Client: An asparagine sits amid the nonpolar side chains of this site on the bacterial preprotein translocase subunit SecB.

The target sequence is: MMNEEIKSVLRFENYIVKKVLFEYNLQYNNEEAIDIKFDVDADYCVNEEDGSMQVTLETYVFNGEDKTKYPFSMEMEVVGFFSISNVSEEQIENFKPNAVAILFPYVRALISSYTANANVTPLILPPINVNQLLRSKK

The starting minibinder is: MEKLKEILEKLLKKVREEKLDVYVFIENNGYQIADNLQYLAESPGALEEEIIKKIEEYKKDIEEAKKVLKKLEEVEKELEKMLKEVEEMMQ

Modelled complex:
Amino acid sequence: MMNEEIKSVLRFENYIVKKVLFEYNLQYNNEEAIDIKFDVDADYCVNEEDGSMQVTLETYVFNGEDKTKYPFSMEMEVVGFFSISNVSEEQIENFKPNAVAILFPYVRALISSYTANANVTPLILPPINVNQLLRSKK
Amino acid sequence: MEKLKEILEKLLKKVREEKLDVYVFIENNGYQIADNLQYLAESPGALEEEIIKKIEEYKKDIEEAKKVLKKLEEVEKELEKMLKEVEEMMQ
């Protein structure tokens, strides 16, 4: 059994919504069912002196797509604030996937809320593979 | 005797590093279960069977990782015991 110090290493403090861009495609005229197309990028800012970490999730929905085939495009940037304690600088990297996994459900809920308020069918992002996301972004 | 102490200290450090990696893996799978449950709850008509299968896979991975963690804890305890014995012999 791991001791309790290790279990308390990563702590989620708060998040902010840094950017929301929503653009309705007035030329939209496609009645076919559409699959959700999105991409998520993660950026990190670590302060090793105080053990703080910021994770920025940049989510793009239908970005750059044909405006006649998709009803809108959307971009959202959410910054999560985390604290990390009782680990070496090298070990901080091991917690990046966990920070993303904690933050992503907030992004899902925010996108659902914003699309509902834009009077489109609420868009609910499917789960992402956090480990694959980190490998593709390095 | 000093060489033996250094070897045991290196091994103990590596075991503790692996324990942390396994702990992080367990925690990540737990968060991914929570993420899939949130999606299922928010998506009327979602592919429920597929999401449940993913959750079961994460759960299975957690169970296997817990077995690995238990073995690492046993190895750590033995290395700590050996290190204590070596330190006592050096006194």

How do they meet?

Consultant: All the structures and binding effects I describe are computed predictions, with nothing measured. That asparagine is the target's N98, which hydrogen-bonds to the binder's first helix. This helix runs from target F95 past R108 to the target loop around P127.

Client: True or false: N28L in the binder would favor binding.

Consultant: True, as predicted, and it becomes the baseline. Binder N28 hydrogen-bonds to target N98 and the backbone of P97, while leucine rests against both residues. Binder Q32 also gains a hydrogen bond to the target's I128 backbone. Nonpolar packing seems to suit this spot.

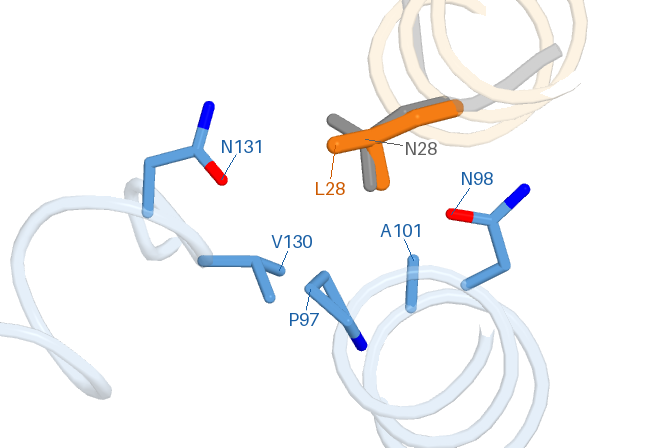
N28L is shown with the old side chain gray, the new one orange, and target residues, including P97 and N98, blue. Here and below, any dashes link polar atoms that lie close in one sampled model; the text counts only contacts that most of the models share.

Client: Could Y31L boost binding?

Consultant: Yes, a gain is predicted, and it carries forward. Both side chains touch target N98, A101 and I102, though binder D35 loses contact with target P105. Perhaps the smaller leucine fits this largely nonpolar patch more comfortably.

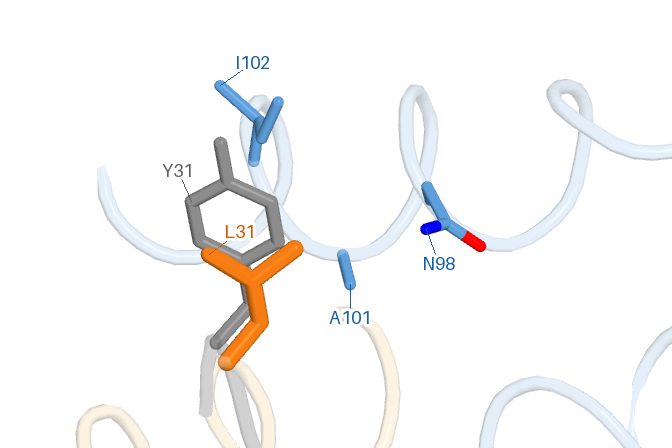
Y31L is shown with target N98, A101 and I102.

Client: Does the L20M variant retain less affinity than the baseline?

Consultant: No, predicted affinity is about the same, so leucine stays. Methionine keeps the contacts with target V87, Q91 and F95 and also reaches V9, to no evident benefit.

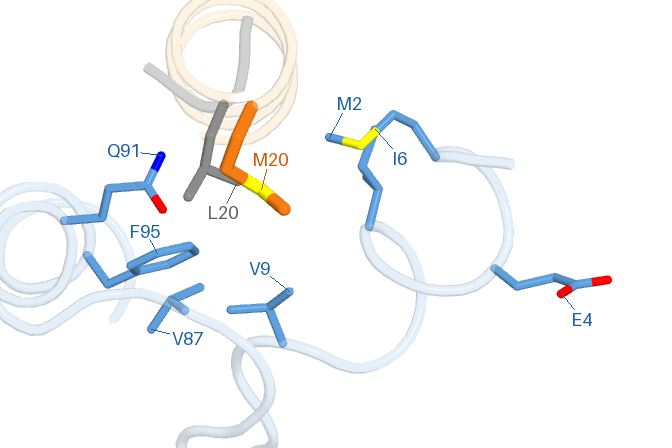
L20M is shown with target V9, V87, Q91 and F95.

Client: I'm thinking about E80D. Worth it?

Consultant: Probably not; binding is predicted to fall sharply, and the variant cannot be placed reliably on the target. Binder E80, in the second helix, has no lasting target contact, so contacts don't explain this. Aspartate's lower helix propensity might contribute.

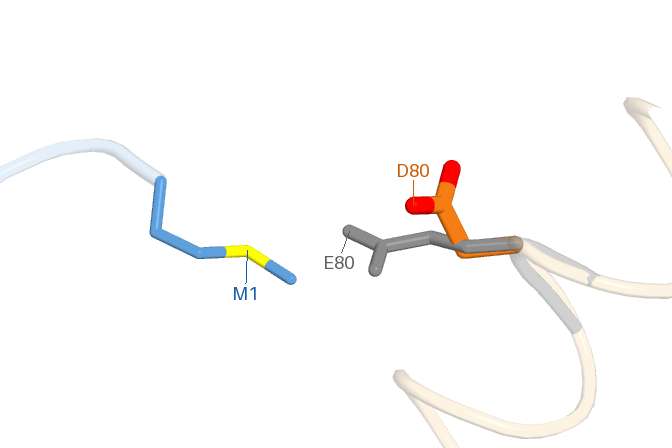
E80D is overlaid on the earlier design's pose, with target M1.

Client: True or false: V24A would favor binding.

Consultant: True in the predictions, and alanine joins the baseline. Like valine, it touches target F95 and makes a backbone hydrogen bond with N98. Binder Y23 now reaches target F95 too, suggesting that less bulk lets the helix settle in.

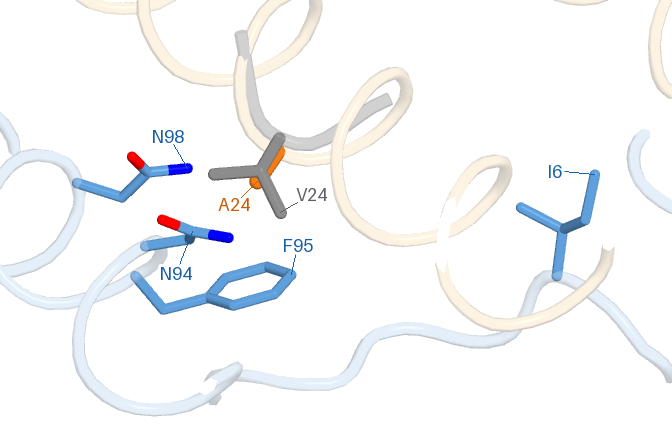
V24A is shown with target N94, F95 and N98.

Client: Could D21F, A24V, Q38G and E73L together boost binding?

Consultant: No, a large loss is predicted. Binder F21 only grazes target N94, where aspartate makes a hydrogen bond, and G38 gives up faint contacts with target P105 and R108. Binder V24 keeps alanine's contacts, and position 73 stays off the interface. Binder Y23 shifts from target F95 to E5, and binder E17 loses its hydrogen bond to target Q91. No single mutation can be blamed.

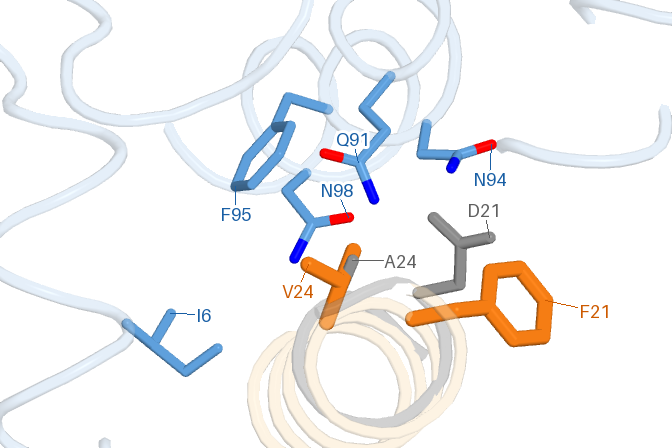
A24V and D21F are shown with target Q91, N94, F95 and N98.

Client: Does a variant with L8I, A24S, E27N and L28N retain less affinity?

Consultant: Yes, far less is predicted, with no dependable bound arrangement. Binder L8 lies outside the interface, but the other three positions all meet target N98 in the baseline. Disturbing that cluster is a plausible cause.

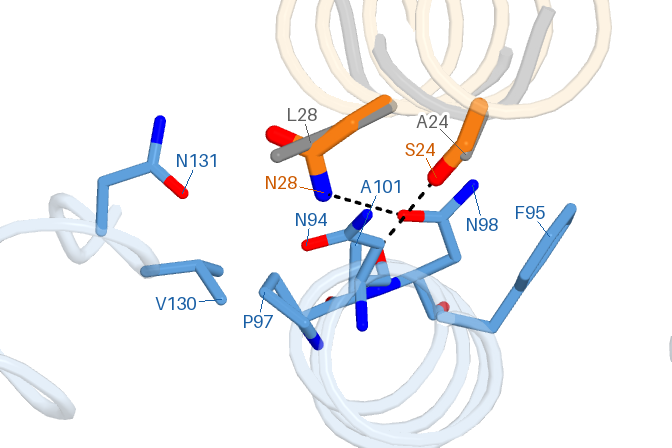
L28N and A24S are shown with target F95, P97 and N98.

Client: Is K19M worth making?

Consultant: Probably not; expected binding drops steeply, and the binder's placement becomes uncertain. K19, in its first helix, has no stable target partner, so the contacts offer no explanation.

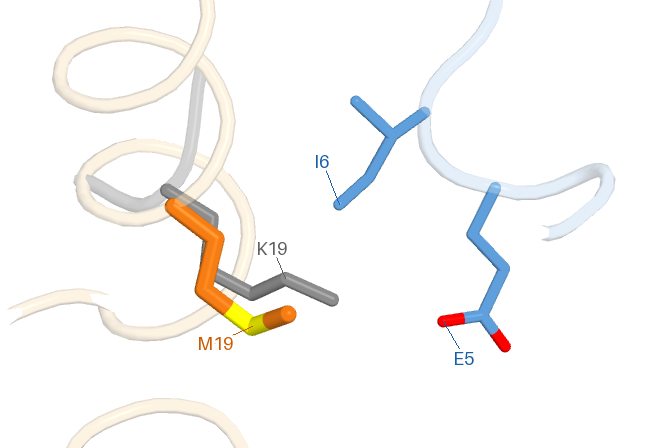
K19M is overlaid on the earlier design's pose, with target E5 and I6.

Client: True or false: L47Y would favor binding.

Consultant: False; predicted binding is essentially unaffected, and the baseline stands. Leucine in this binder loop just brushes target P126, and tyrosine finds no lasting contact.

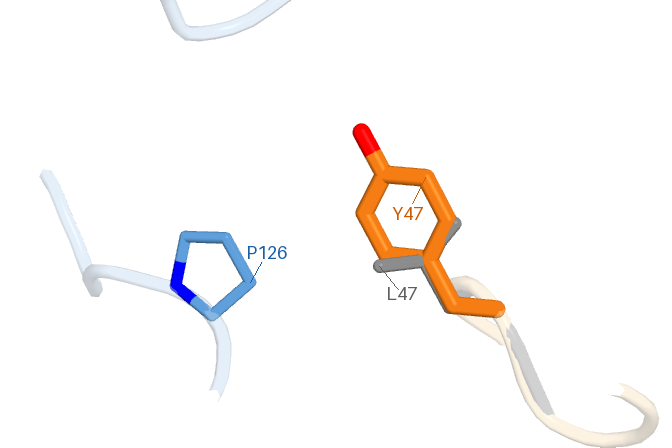
L47Y is shown with target P126.

Client: Could L28N, L31Y, E49K and K54N strengthen binding?

Consultant: No, they are predicted to reduce it. Binder N28 recovers its hydrogen bonds to target P97 and N98, and binder Y31 keeps leucine's partners. In the second helix, K49 makes no steady contact and N54 skims target P127. Undoing two earlier gains probably explains the loss, though the four mutations aren't separated.

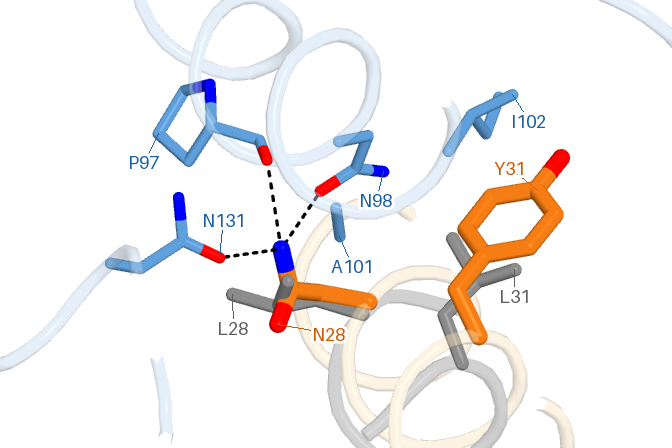
L28N and L31Y are shown with target P97, N98, A101 and I102.

Client: Does the variant with E17K, D21S and A46Q retain less affinity?

Consultant: No, it is predicted to hold more, and all three carry forward. Binder K17 still touches target Q91 but trades a backbone hydrogen bond there for a salt bridge with target E90. Binder S21 loses the hydrogen bond to target N94, which binder A24 now contacts, and Q46 in the binder loop stays clear. Matching the target's negative charge may help, but that effect isn't isolated.

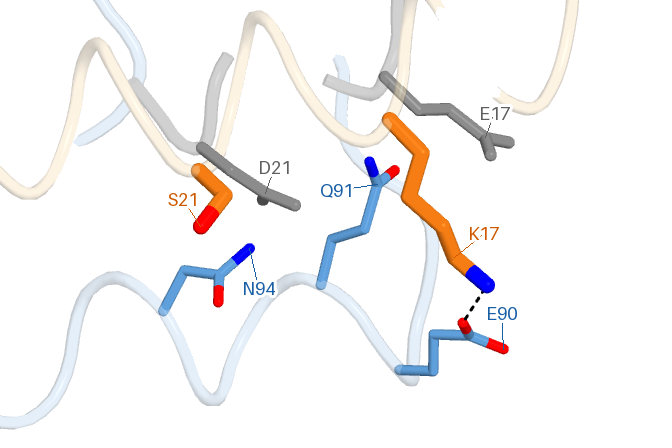
E17K and D21S are shown with target E90, Q91 and N94.

Client: I'm considering K19M, F25Y and L47Y together. Worth it?

Consultant: Not for binding; no change is expected, so the baseline holds. Binder Y47 now lies against target P126, while binder M19 and Y25 only graze target M2 and N131, respectively. The contacts don't reveal why K19M is tolerated here.

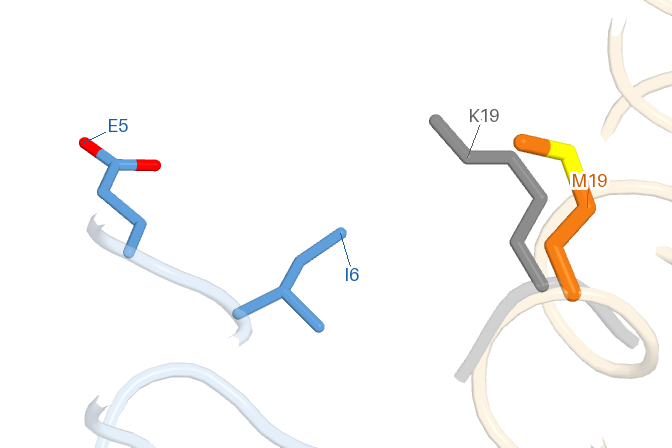
K19M is shown with target E5 and I6.

Client: True or false: K19M, F25Y, L47Y and K54E would favor binding.

Consultant: True by prediction, and all four enter the baseline. Only K54E distinguishes this from the previous variant, so it makes the difference in this background. Binder Y25 and Y47 sit as in that variant, and M19 has no steady partner. Binder E54 scarcely reaches target N129, but binder Y58 gains a hydrogen bond to that residue, so the benefit may be indirect.

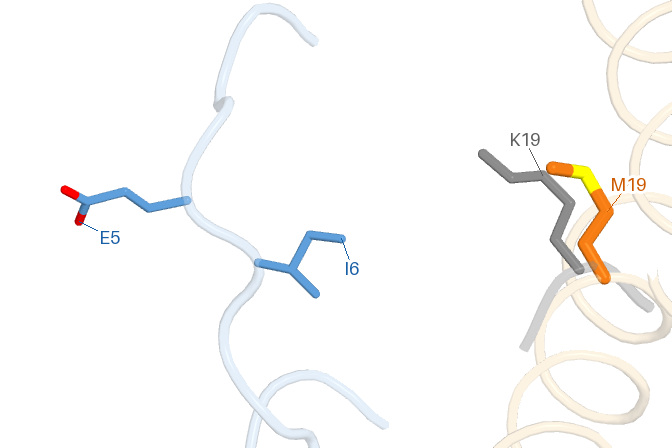
K19M, one of this variant's mutations, is shown with target E5 and I6.

Client: Could A24V alone boost binding?

Consultant: No, it is expected to reduce it. Valine keeps the contacts with target F95 and N98 but loses N94, and binder Y39 loses target R108. This again suggests a tight space best suited to alanine.

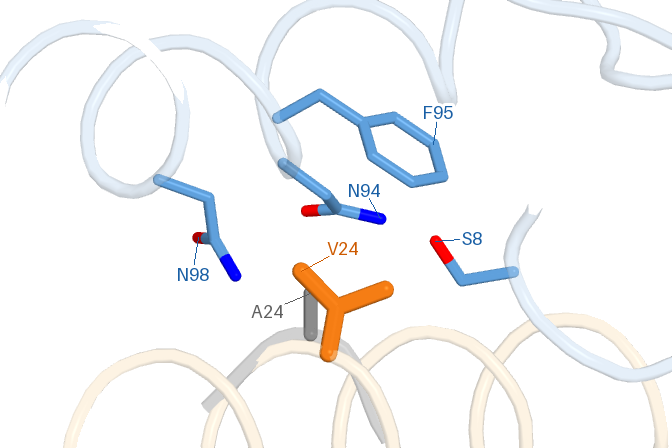
A24V is shown with target N94, F95 and N98.

Client: Does the E42L variant retain less affinity?

Consultant: No, computed affinity stays about level, and glutamate remains. Binder E42 brushes target R108 and I124, whereas leucine sits against I124. Binder Q38 also gains a hydrogen bond to target R108, yet these contacts bring no net advantage.

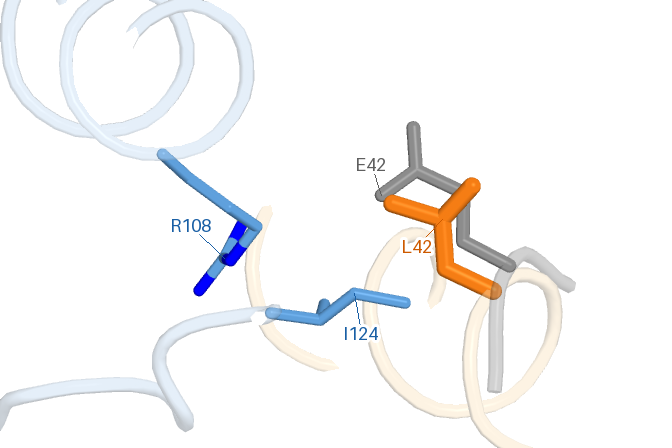
E42L is shown with target R108 and I124.

Client: What about E80A? Is it worthwhile?

Consultant: Not for binding; no change is predicted, so it isn't kept. Neither side chain steadily touches the target. Alanine favors helices, so its tolerance fits the idea that E80D troubles the binder's fold.

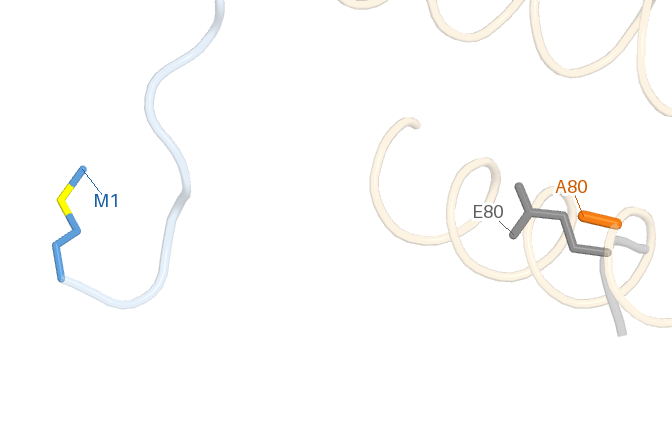
E80A is shown with target M1.

Client: True or false: E27D, L31F, D35Q and Y39H would favor binding.

Consultant: False; they are predicted to disfavor it strongly, leaving no trustworthy complex. In the baseline, binder E27 hydrogen-bonds to target N98, binder L31 covers target A101 and I102, binder D35 forms a salt bridge with target R108, and binder Y39 lies along target I124 to P127. Disrupting any of these could contribute.

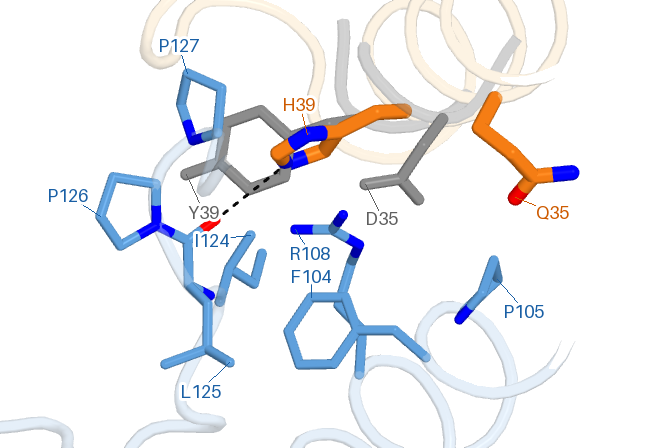
Y39H and D35Q are shown with target P105, R108 and I124 to P127.

Client: Could S21A improve binding?

Consultant: No, modelled binding stays level, so serine remains. Either side chain only skims target N94, suggesting that the hydroxyl adds little.

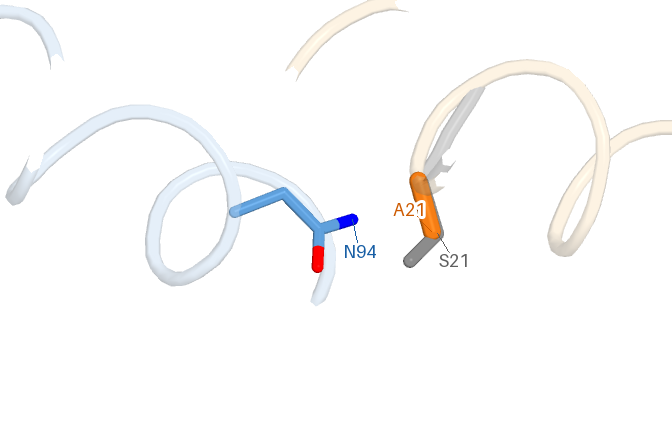
S21A is shown with target N94.

Client: Which design comes out best overall?

Consultant: The one carrying E17K, K19M, D21S, V24A, F25Y, N28L, Y31L, A46Q, L47Y and K54E. It is predicted to bind far better than the start, with a confidently modelled interface.

Its sequence is: MEKLKEILEKLLKKVRKEMLSVYAYIELNGLQIADNLQYLAESPGQYEEEIIKEIEEYKKDIEEAKKVLKKLEEVEKELEKMLKEVEEMMQ

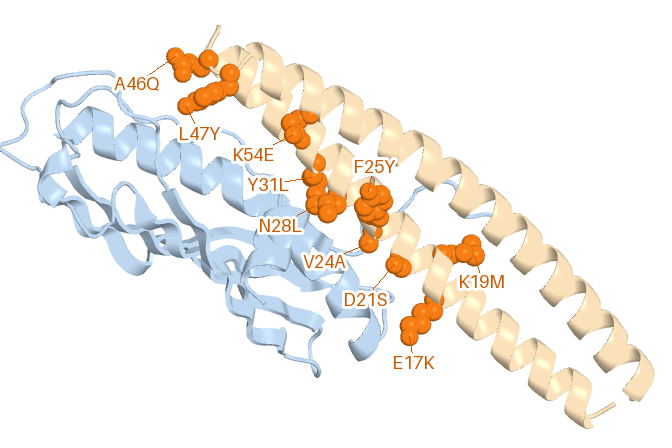
The final complex shows the target pale blue and the binder pale orange, with side chains that differ from the start as orange spheres.

Client: So what does this target want from a binder?

Consultant: The predictions favor a helix that surrounds target N98 with compact nonpolar side chains: alanine at binder position 24, beside target F95, and leucines at binder positions 28 and 31, over target P97, A101 and I102. Single mutations support each of these choices.

The favored design also hydrogen-bonds through binder E27 to target N98, and pairs opposite charges, binder K17 with target E90 and binder D35 with target R108. Along the target loop from I124 to V130, binder Y39 and Y47 supply aromatic packing, while Q32 and Y58 supply hydrogen bonds. The individual value of these contacts is less certain.

In the binder, the predictions argue against valine at 24, asparagine at 28, tyrosine at 31, and the combination of E27D, L31F, D35Q and Y39H. They also counsel care away from the interface, where even the conservative E80D is computed to be costly.